# Redesigning a minibinder against a PolyVal metallopeptidase domain

A tyrosine sits just past the end of a strand in the target, a PolyVal metallopeptidase superfamily domain protein from Caudoviricetes. It offers a partner both an aromatic ring to rest against and a backbone to hydrogen-bond with.

Target sequence: MERQELYIEKYDWHILLFLDYSCDYLNEVLDAMDKLKCGSKSYDIAYDNLSSCSINTGLTFSDYISRTSVIVISITNSEKEFLKSYHHELGHCAVHICQFYGIPLEGEEVQYLGQDLVDRTWDIAKIFLCDCDCCKNKRNEKKRDFEGNESHEK

Starting minibinder, 69 residues: DRAALEAEAKDLARQMVRIIARINGWDDPIDEDGERAFFFFDGVKVNHDNPEFKRLIKRFLEVRARLRQ

Backbone model:
């Protein structure tokens, strides 16, 4: 799991980013939220969500009093699923910042903030967008193992 | 003085958050100690045209600017 801490000076906003999260890292994410003095309601919601151990998903929490967001992107079974989660959760964070400041969501500012979040996180995030033959094979092996383990159909 | 400005900034942020919640039809998001609020979702209504919110954000930005000096 990759971890990144950001400060967005223009908005006086703090971001804690976790990429490739799995349940093995649950206590690490919760400990980081405790250090940020996350409220008890938000901690309980995060615990319930993160303890589900779901893949191909993500989570964005924002505490508007401390102007802090926590972004968690879970493990994914493809580079495309990672890109979808990455786009989705950074979008939530950009909207939360704009909502706090009353910035119109239909304007350009929320879009440029989303671009800025990409610029700041790209060096770590690009690791999970690799589509080389090795990464494809590992994902295909996990997919076969998952399908074999499930034994049930839709 | 600095402590008073920090307390004012927190109080302004609480008022702003309650307006955001009211506009979106949410329960009061401020937790029991009044120090933190989290919004888990995007919210579909923006408060930029609300006169009370505009007054609060203007003062909030003034207080934050003073705290940076």
């Amino acid at each position: 799991m990759e971890r990144q801490e950001l400060y967005i000076e223009k908005y006086d906003w703090h971001i804690l980013l976790f990429l490739d999260y799995s349940c093995d890292y649950l206590n690490e994410v919760l400990d980081a939220m405790d250090k940020l003095k996350c409220g008890s309601k938000s901690y309980d919601i995060a615990y319930d969500n993160l303890s589900s151990c779901s893949i191909n998903t993500g989570l964005t929490f924002s505490d508007y009093i401390s102007r802090t967001s926590v972004i968690v992107i879970s493990i994914t079974n493809s580079e495309k699923e990672f890109l979808k989660s990455y786009h989705h959760e950074l979008g939530h964070c950009a909207v939360h910042i704009c909502q706090f400041y009353g910035i119109p969501l239909e304007g350009e500012e929320v879009q440029y903030l989303g671009q800025d979040l990409v610029d700041r996180t790209w060096d770590i995030a690009k690791i999970f967008l690799c589509d080389c033959d090795c990464c494809k094979n590992k994902r295909n092996e996990k997919k076969r193992d998952f399908e074999g383990n499930e034994s049930h159909e839709k | 003085d600095r402590a008073a400005l920090e307390a004012e900034a927190k109080d302004l942020a609480r008022q702003m958050v309650r307006i955001i919640a009211r506009i979106n039809g949410w329960d009061d998001p401020i937790d029991e100690d009044g120090e933190r609020a989290f919004f888990f979702f995007d919210g579909v209504k923006v408060n930029h045209d609300n006169p009370e919110f505009k007054r609060l954000i203007k003062r909030f930005l003034e207080v934050r600017a003073r705290l940076r000096q």

All structures here, and all verdicts on binding, are computed rather than measured.

That tyrosine is the target's Tyr64. The binder's first helix lies against it and the target's Phe100, a long binder loop runs beside the target strand from Leu59 to Asp63, and the second helix meets the target's Phe100 and Tyr101. Each step changes the baseline, the best design so far, and is compared with it.

Step 1. With V46Q and F60D, predicted engagement of the target wanes. In the binder's loop, Gln46 gives up valine's contact with target Gly102 but hydrogen-bonds to target Glu106 and the Leu105 backbone. In the second helix, Phe60 lay against the target's Arg67 and Phe100, whereas Asp60 only grazes Phe100 and Tyr101. Lost aromatic packing may outweigh the new bonds, though the two changes cannot be separated.

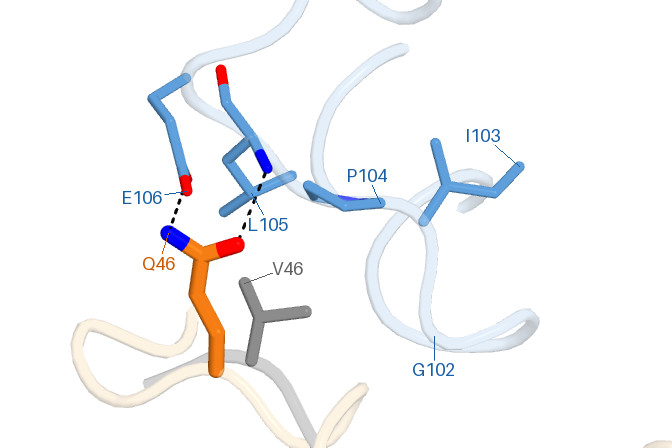
V46Q near target Gly102, Leu105 and Glu106, with the old side chain in gray, the new one in orange and target residues in blue. Dashes in these pictures mark polar contacts in a single prediction; the text follows the consensus of the predictions, so the two can differ.

Step 2. Introducing E35Q and R64Y lowers the binder's predicted affinity. Loop position 35 hardly reaches target Ile65 in either form. On the second helix, Arg64 formed a salt bridge with target Asp12, which Tyr64 replaces with a hydrogen bond and packing. The charge pair may be worth more, even with the target's positive Arg67 nearby.

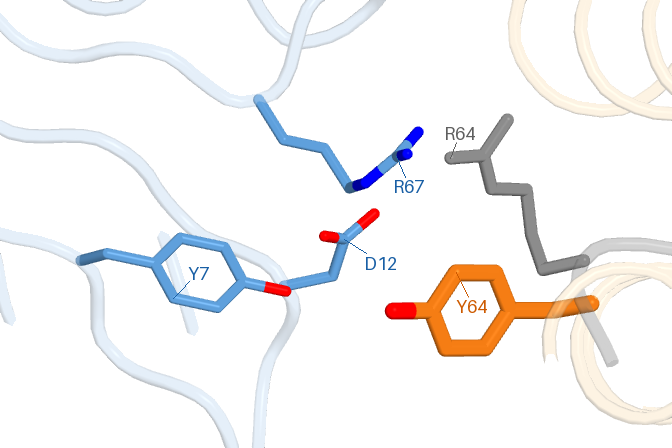
R64Y with target Tyr7, Asp12 and Arg67.

Step 3. The change is R36E, and the computed outcome is a decline. The binder's Arg36 hydrogen-bonded to the backbone of target Lys37 and lay along Lys37 to Gly39 and Asp63. Glutamate makes only faint contact, and binder Ala37 and Phe39 also lose their backbone bonds to target Ser62, Asp63 and Tyr64. An acid that cannot donate a hydrogen bond, placed near the target's acidic Asp63, plausibly unsettles this whole stretch of loop.

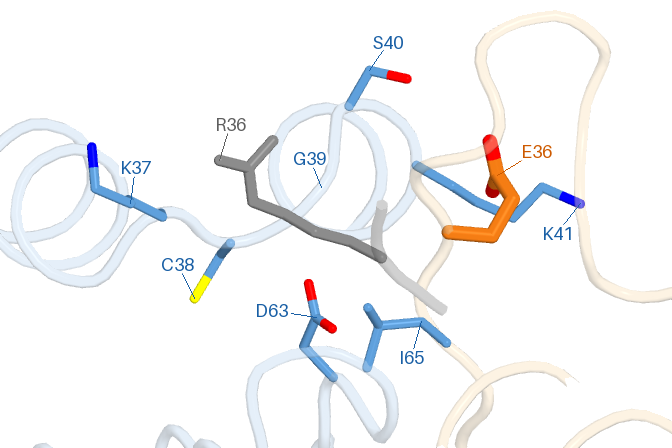
R36E with target Lys37 to Lys41, Asp63 and Ile65.

Step 4. If E35L and D42W are applied, binding is expected to fall sharply. Both lie in the binder's loop, where Glu35 was marginal but Asp42 hydrogen-bonded to target His92. The variant cannot be placed reliably, so its contacts are unknown. Exchanging a small acidic partner of histidine for bulky tryptophan is a possible cause.

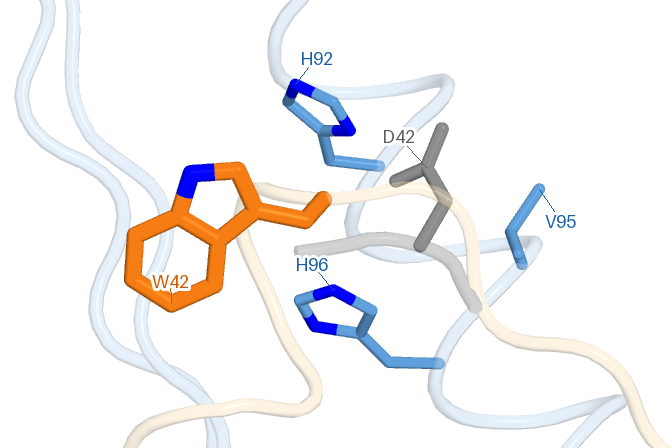
D42W, overlaid on the earlier design's pose, with target His92, Val95 and His96.

Step 5. The variant carrying R14F and I20R is modelled to associate far less readily than the baseline. On the first helix, Arg14 only brushed target Ile65, while Ile20 nestled against the target's Tyr64 and Gln99. No dependable arrangement emerges afterwards. A long, charged side chain may be a poor substitute for that nonpolar contact, although R14F could contribute.

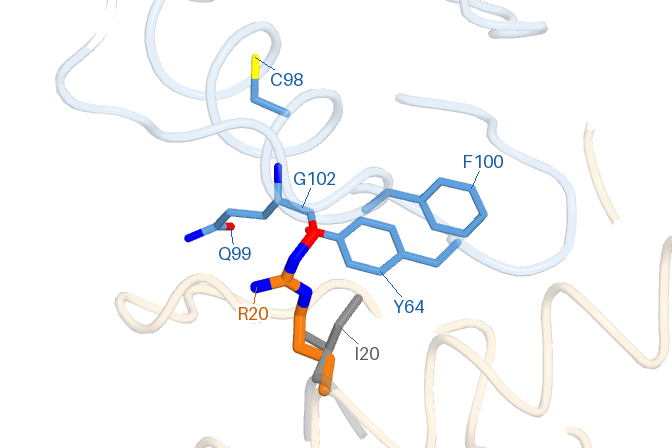
I20R with target Tyr64, Gln99 and Phe100.

Step 6. I20V with F40I is predicted to be looser than the baseline. Binder Val20, one carbon shorter than isoleucine, no longer holds steady contact with target Tyr64 or Gln99. In the loop, Phe40 covered the target's Ile45, Leu59 and Phe61, but Ile40 scarcely reaches Ile45. Both replacements remain hydrophobic, which suggests that reach matters too.

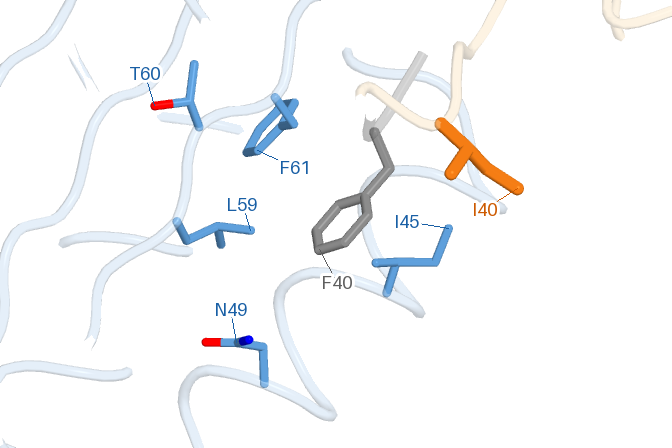
F40I with target Ile45, Leu59 and Phe61.

Step 7. With R36I and R64Y, computed engagement drops steeply, and the model finds no trustworthy placement. Isoleucine's side chain cannot reproduce the hydrogen bond from binder Arg36 to target Lys37, nor can tyrosine form a salt bridge with target Asp12. The pair containing R64Y in step 2 cost less, hinting that a branched, nonpolar residue suits position 36 poorly.

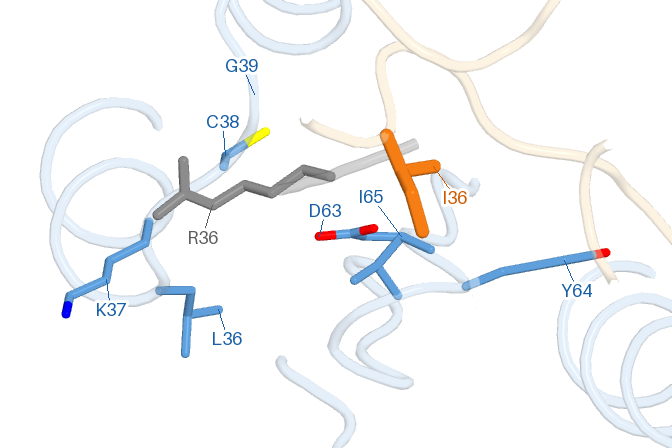
R36I, overlaid on the earlier design's pose, with target Leu36 to Gly39 and Asp63.

Step 8. Introducing M16N into the first helix reduces predicted affinity. The binder's Met16 rested on target Phe100. Asn16 still does and adds a hydrogen bond to its backbone, while binder Lys10 gains contact with target Ile65. The contacts alone do not explain the loss, but flexible, nonpolar methionine may suit an aromatic ring better than an amide that must shed water.

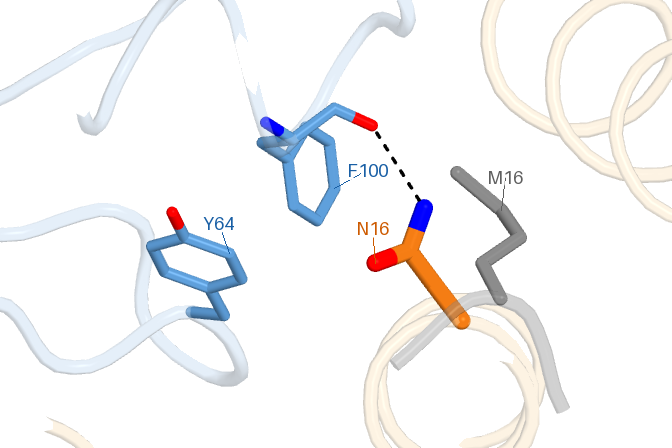
M16N with target Tyr64 and Phe100.

Step 9. A13G and F38Y are made together, and the predicted result is a large decline. Ala13, on the first helix, touched target Phe100, and the loop's Phe38 sat against target Ser42 and Phe61 to Asp63. The variant's position is uncertain, and this step cannot distinguish the cost of removing a methyl group from that of adding a hydroxyl.

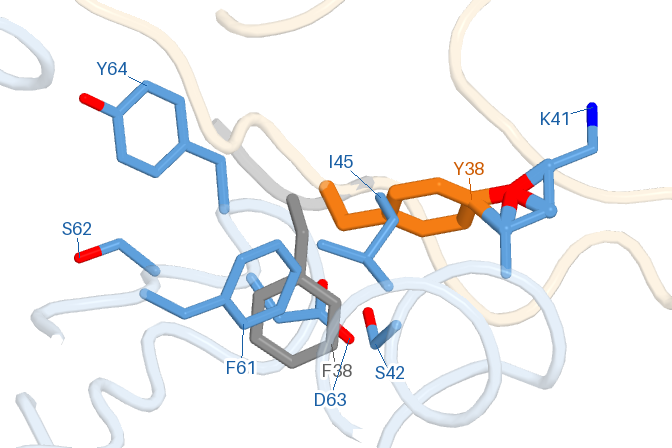
F38Y with target Ser42 and Phe61 to Tyr64.

Step 10. If the binder takes F40Y and F60L, binding is expected to go down. The first change adds a polar hydroxyl to a ring facing target Ile45, Leu59 and Phe61, and the second removes the ring beside target Arg67 and Phe100. Either could spoil the packing, but the modelled complex is too uncertain to say.

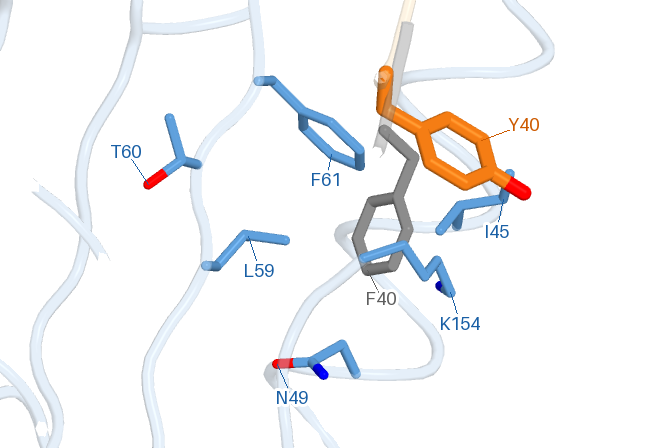
F40Y with target Ile45, Asn49, Leu59 and Phe61.

Step 11. The F38Y and V46T variant is computed to associate much less readily, with no settled binding position. Each change puts a hydroxyl on a nonpolar loop contact: binder Phe38 met the target strand, and Val46 met target Gly102 and Leu105. Both pairs containing F38Y fare badly, which casts suspicion on tyrosine without isolating it.

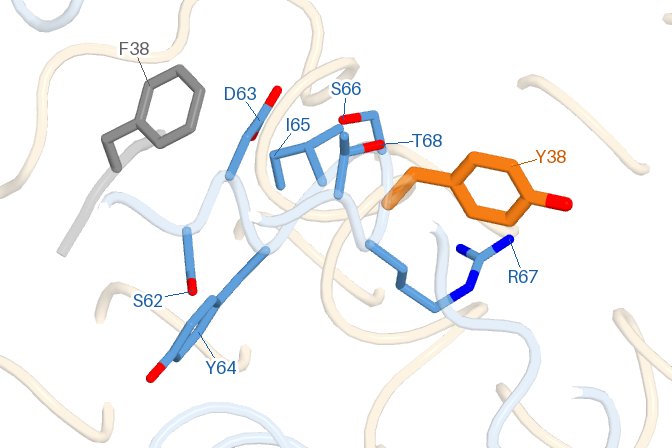
F38Y, overlaid on the earlier design's pose, with target Ser62 to Thr68.

Step 12. A37D with R68K is predicted to be far looser than the baseline. The backbone of binder Ala37 bonded to target Asp63 and Tyr64, while Arg68, near the end of the second helix, only skimmed target Tyr7, Glu9 and Asp12. No reliable new contacts can be read. Since lysine keeps the positive charge, repulsion between the new aspartate and target Asp63 seems the likelier cause.

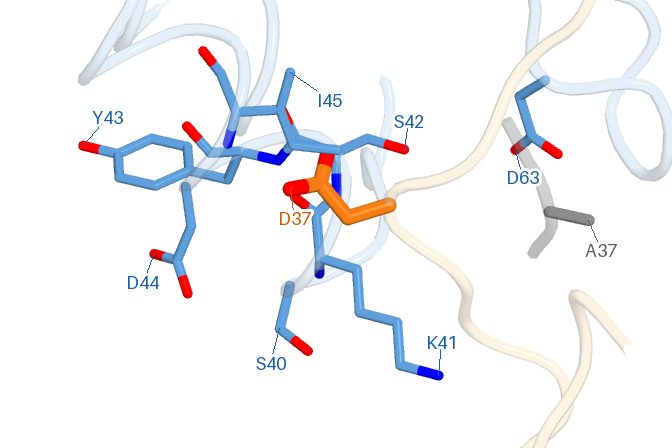
A37D, overlaid on the earlier design's pose, with target Ser40 to Ile45 and Asp63.

Step 13. With F60L and R68M, modelled engagement weakens greatly, and the binder has no convincing placement. It loses the ring that met target Arg67 and Phe100, along with a positive charge near target Glu9 and Asp12. Every replacement of binder Phe60 so far accompanies a loss, suggesting that the ring matters, though each comes with a second change.

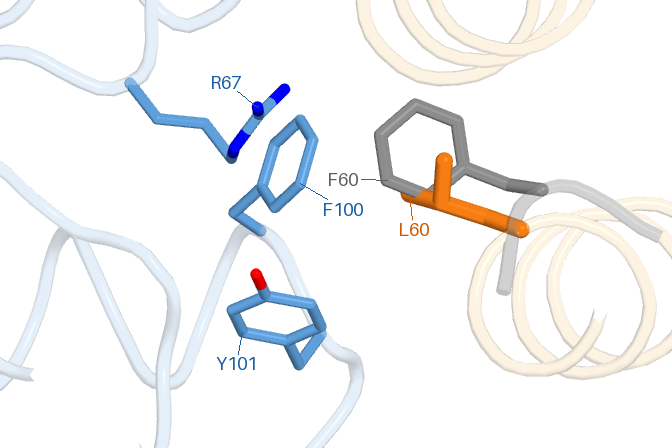
F60L with target Arg67, Phe100 and Tyr101.

Step 14. Introducing A13G alone sharply lowers predicted affinity and leaves the complex poorly defined. Glycine removes the methyl group that touched target Phe100, and its flexibility tends to destabilize helices, so either effect may be at work. This change could account for step 9 by itself, which weakens that step as evidence against F38Y.

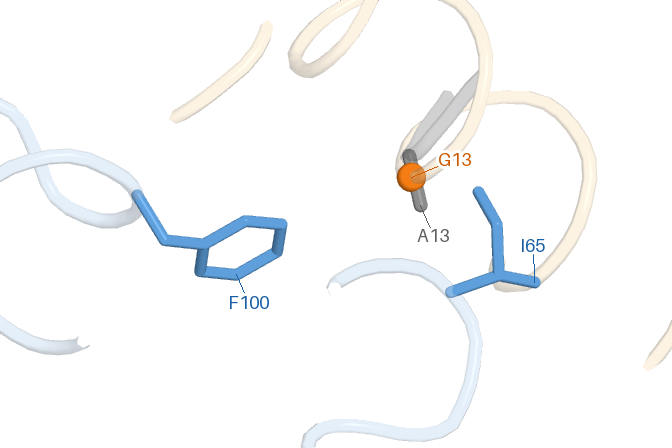
A13G, overlaid on the earlier design's pose, with target Ile65 and Phe100.

Step 15. The change is F39V, and the computed outcome is an improvement. In the loop, Val39 keeps phenylalanine's backbone bond to target Ser62 and its packing against Tyr64, and also meets His96. Binder Asp42 gains a hydrogen bond to target His96, Asp31 gains one to the target's Gly39 backbone, and Phe40 reaches target Ser42, although Arg36 leaves Gly39. Smaller, beta-branched valine favors an extended backbone and may seat the loop better along the strand. F39V joins the baseline.

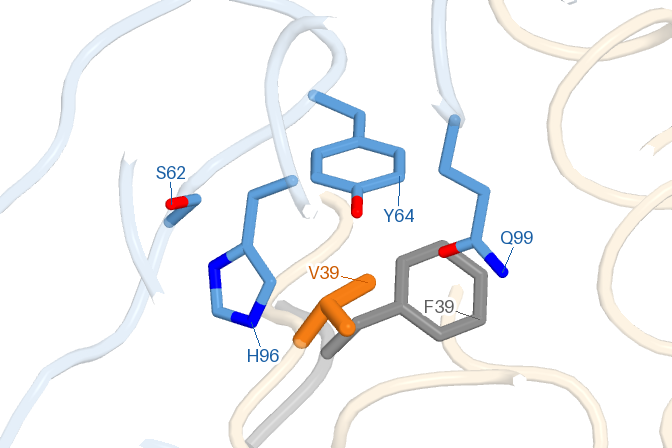
F39V with target Ser62, Tyr64, His96 and Gln99.

Step 16. If N24L and H48F are added, binding is expected to decrease. Position 24, on the first helix, stays at the fringe of target Gln99. In the loop, Phe48 keeps histidine's contacts with target Gly102 and Pro104 and adds Ile103, while the first helix gains packing against target Ile65 and Phe100. These added contacts leave the decline unexplained, and neither change is kept.

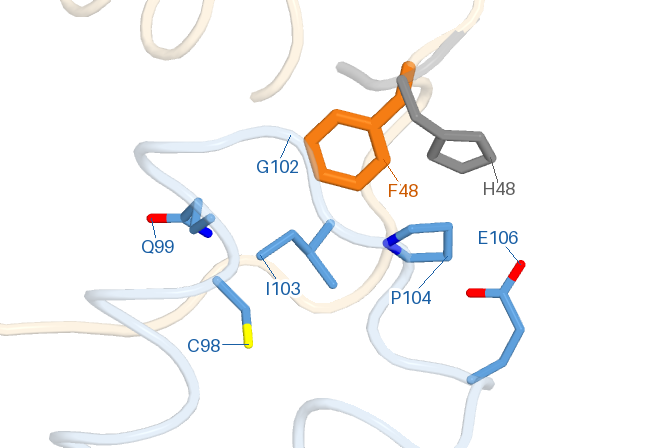
H48F with target Gly102, Ile103 and Pro104.

Step 17. The K10R and N24Q variant is modelled to associate more readily than the baseline. Both first-helix positions remain peripheral, 10 near target Ile65 and 24 near target Gln99. Elsewhere, binder Arg14 settles against Ile65 and the backbone of binder Asp42 bonds to Gln99, while Arg36 loses its bond to target Lys37. The benefit may be indirect and cannot be assigned to either change. Both are carried forward.

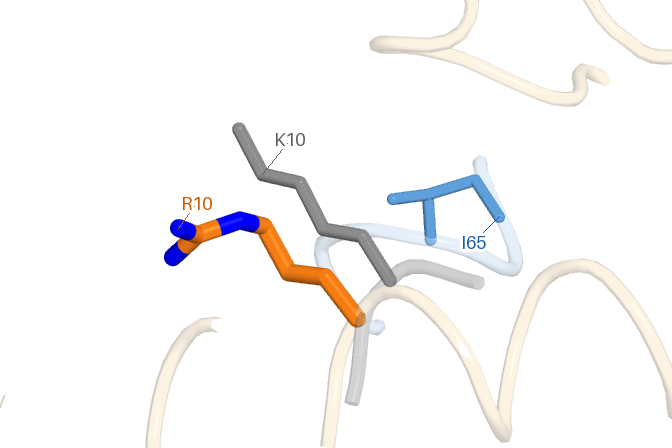
K10R with target Ile65.

Step 18. R36N with I57V is predicted to be tighter than the baseline. Like the arginine it replaces, binder Asn36 bonds to the backbone of target Leu36 and lies against Lys37 and Asp63, but a hydrogen bond to Asp63 replaces a salt bridge. On the second helix, Val57 retains contact with target Tyr101. Binder Phe41 loses a backbone bond to target His96. The gain has no obvious source in these contacts, but position 36 appears to need hydrogen bonding more than positive charge. Both changes are kept.

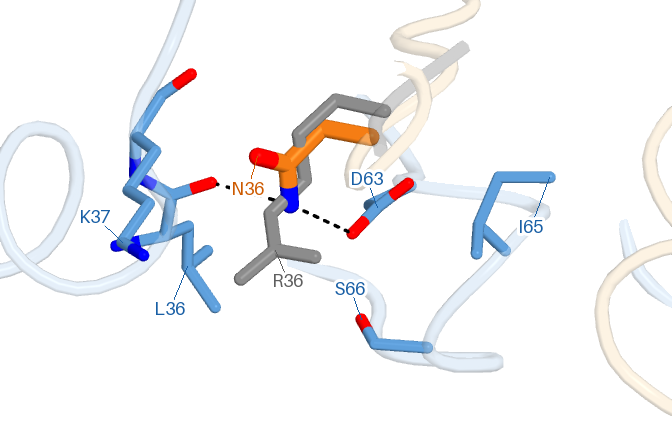
R36N with target Leu36, Lys37 and Asp63.

Step 19. With F41Q, predicted engagement stays about the same. The loop's Phe41 made only glancing contact with target His96, and Gln41 bonds to that residue through its backbone. The side chain here seems to contribute little, and the baseline keeps phenylalanine.

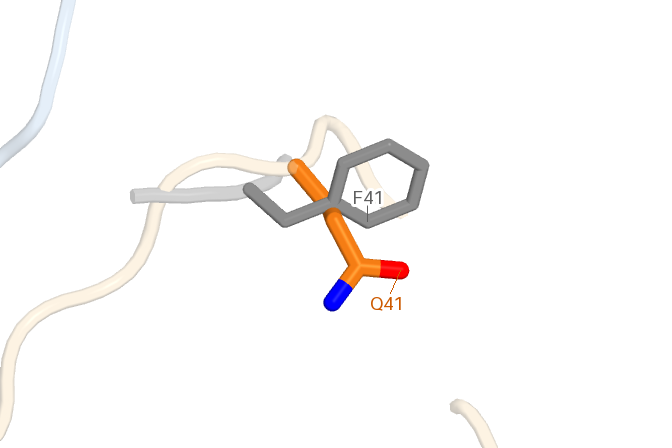
F41Q, with no target residue close enough to be drawn.

The best design comes from step 18 and carries K10R, N24Q, R36N, F39V and I57V. It is predicted to bind far better than the starting design, with a confidently modelled interface.

Final sequence: DRAALEAEARDLARQMVRIIARIQGWDDPIDEDGENAFVFFDGVKVNHDNPEFKRLVKRFLEVRARLRQ

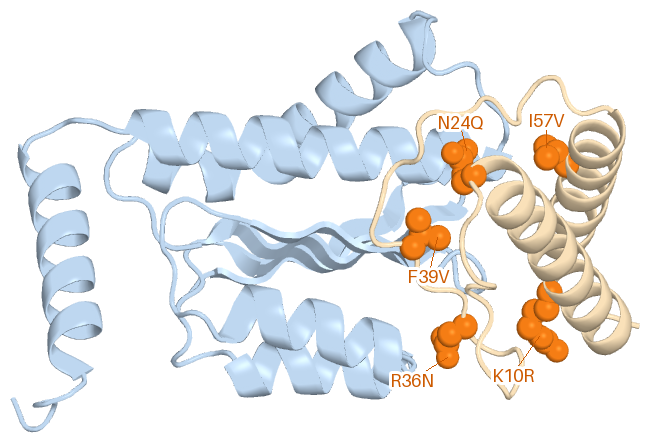
The whole final complex, with the target in pale blue, the binder in pale orange and side chains that differ from the start as orange spheres.

The predictions favor a binder whose loop pairs its backbone with the target's Ser62 to Tyr64. Along that loop, they favor a hydrogen-bond donor such as asparagine at 36, alanine at 37, and valine over phenylalanine at 39. Phenylalanines at 38 and 40 cover the target around Ser42, Ile45 and Phe61, and binder Asp42 supplies a polar partner for target His92 and His96.

On the binder's helices, the predictions favor nonpolar side chains facing the target's aromatic rings: Ala13 and Met16 against Phe100, Val17 and Ile20 against Tyr64, and Phe53, Val57 and Phe60 against Tyr101. Binder Arg64 adds a salt bridge to target Asp12.

The clearest things to avoid, each predicted to weaken binding on its own, are glycine at 13, asparagine at 16 and glutamate at 36. Paired changes argue more tentatively against isoleucine at 36, an acid at 37, hydroxyls on the rings at 38 and 40, a bulky residue at 42, a shorter or charged one at 20, and losing the rings at 40 and 60 or the charge at 64.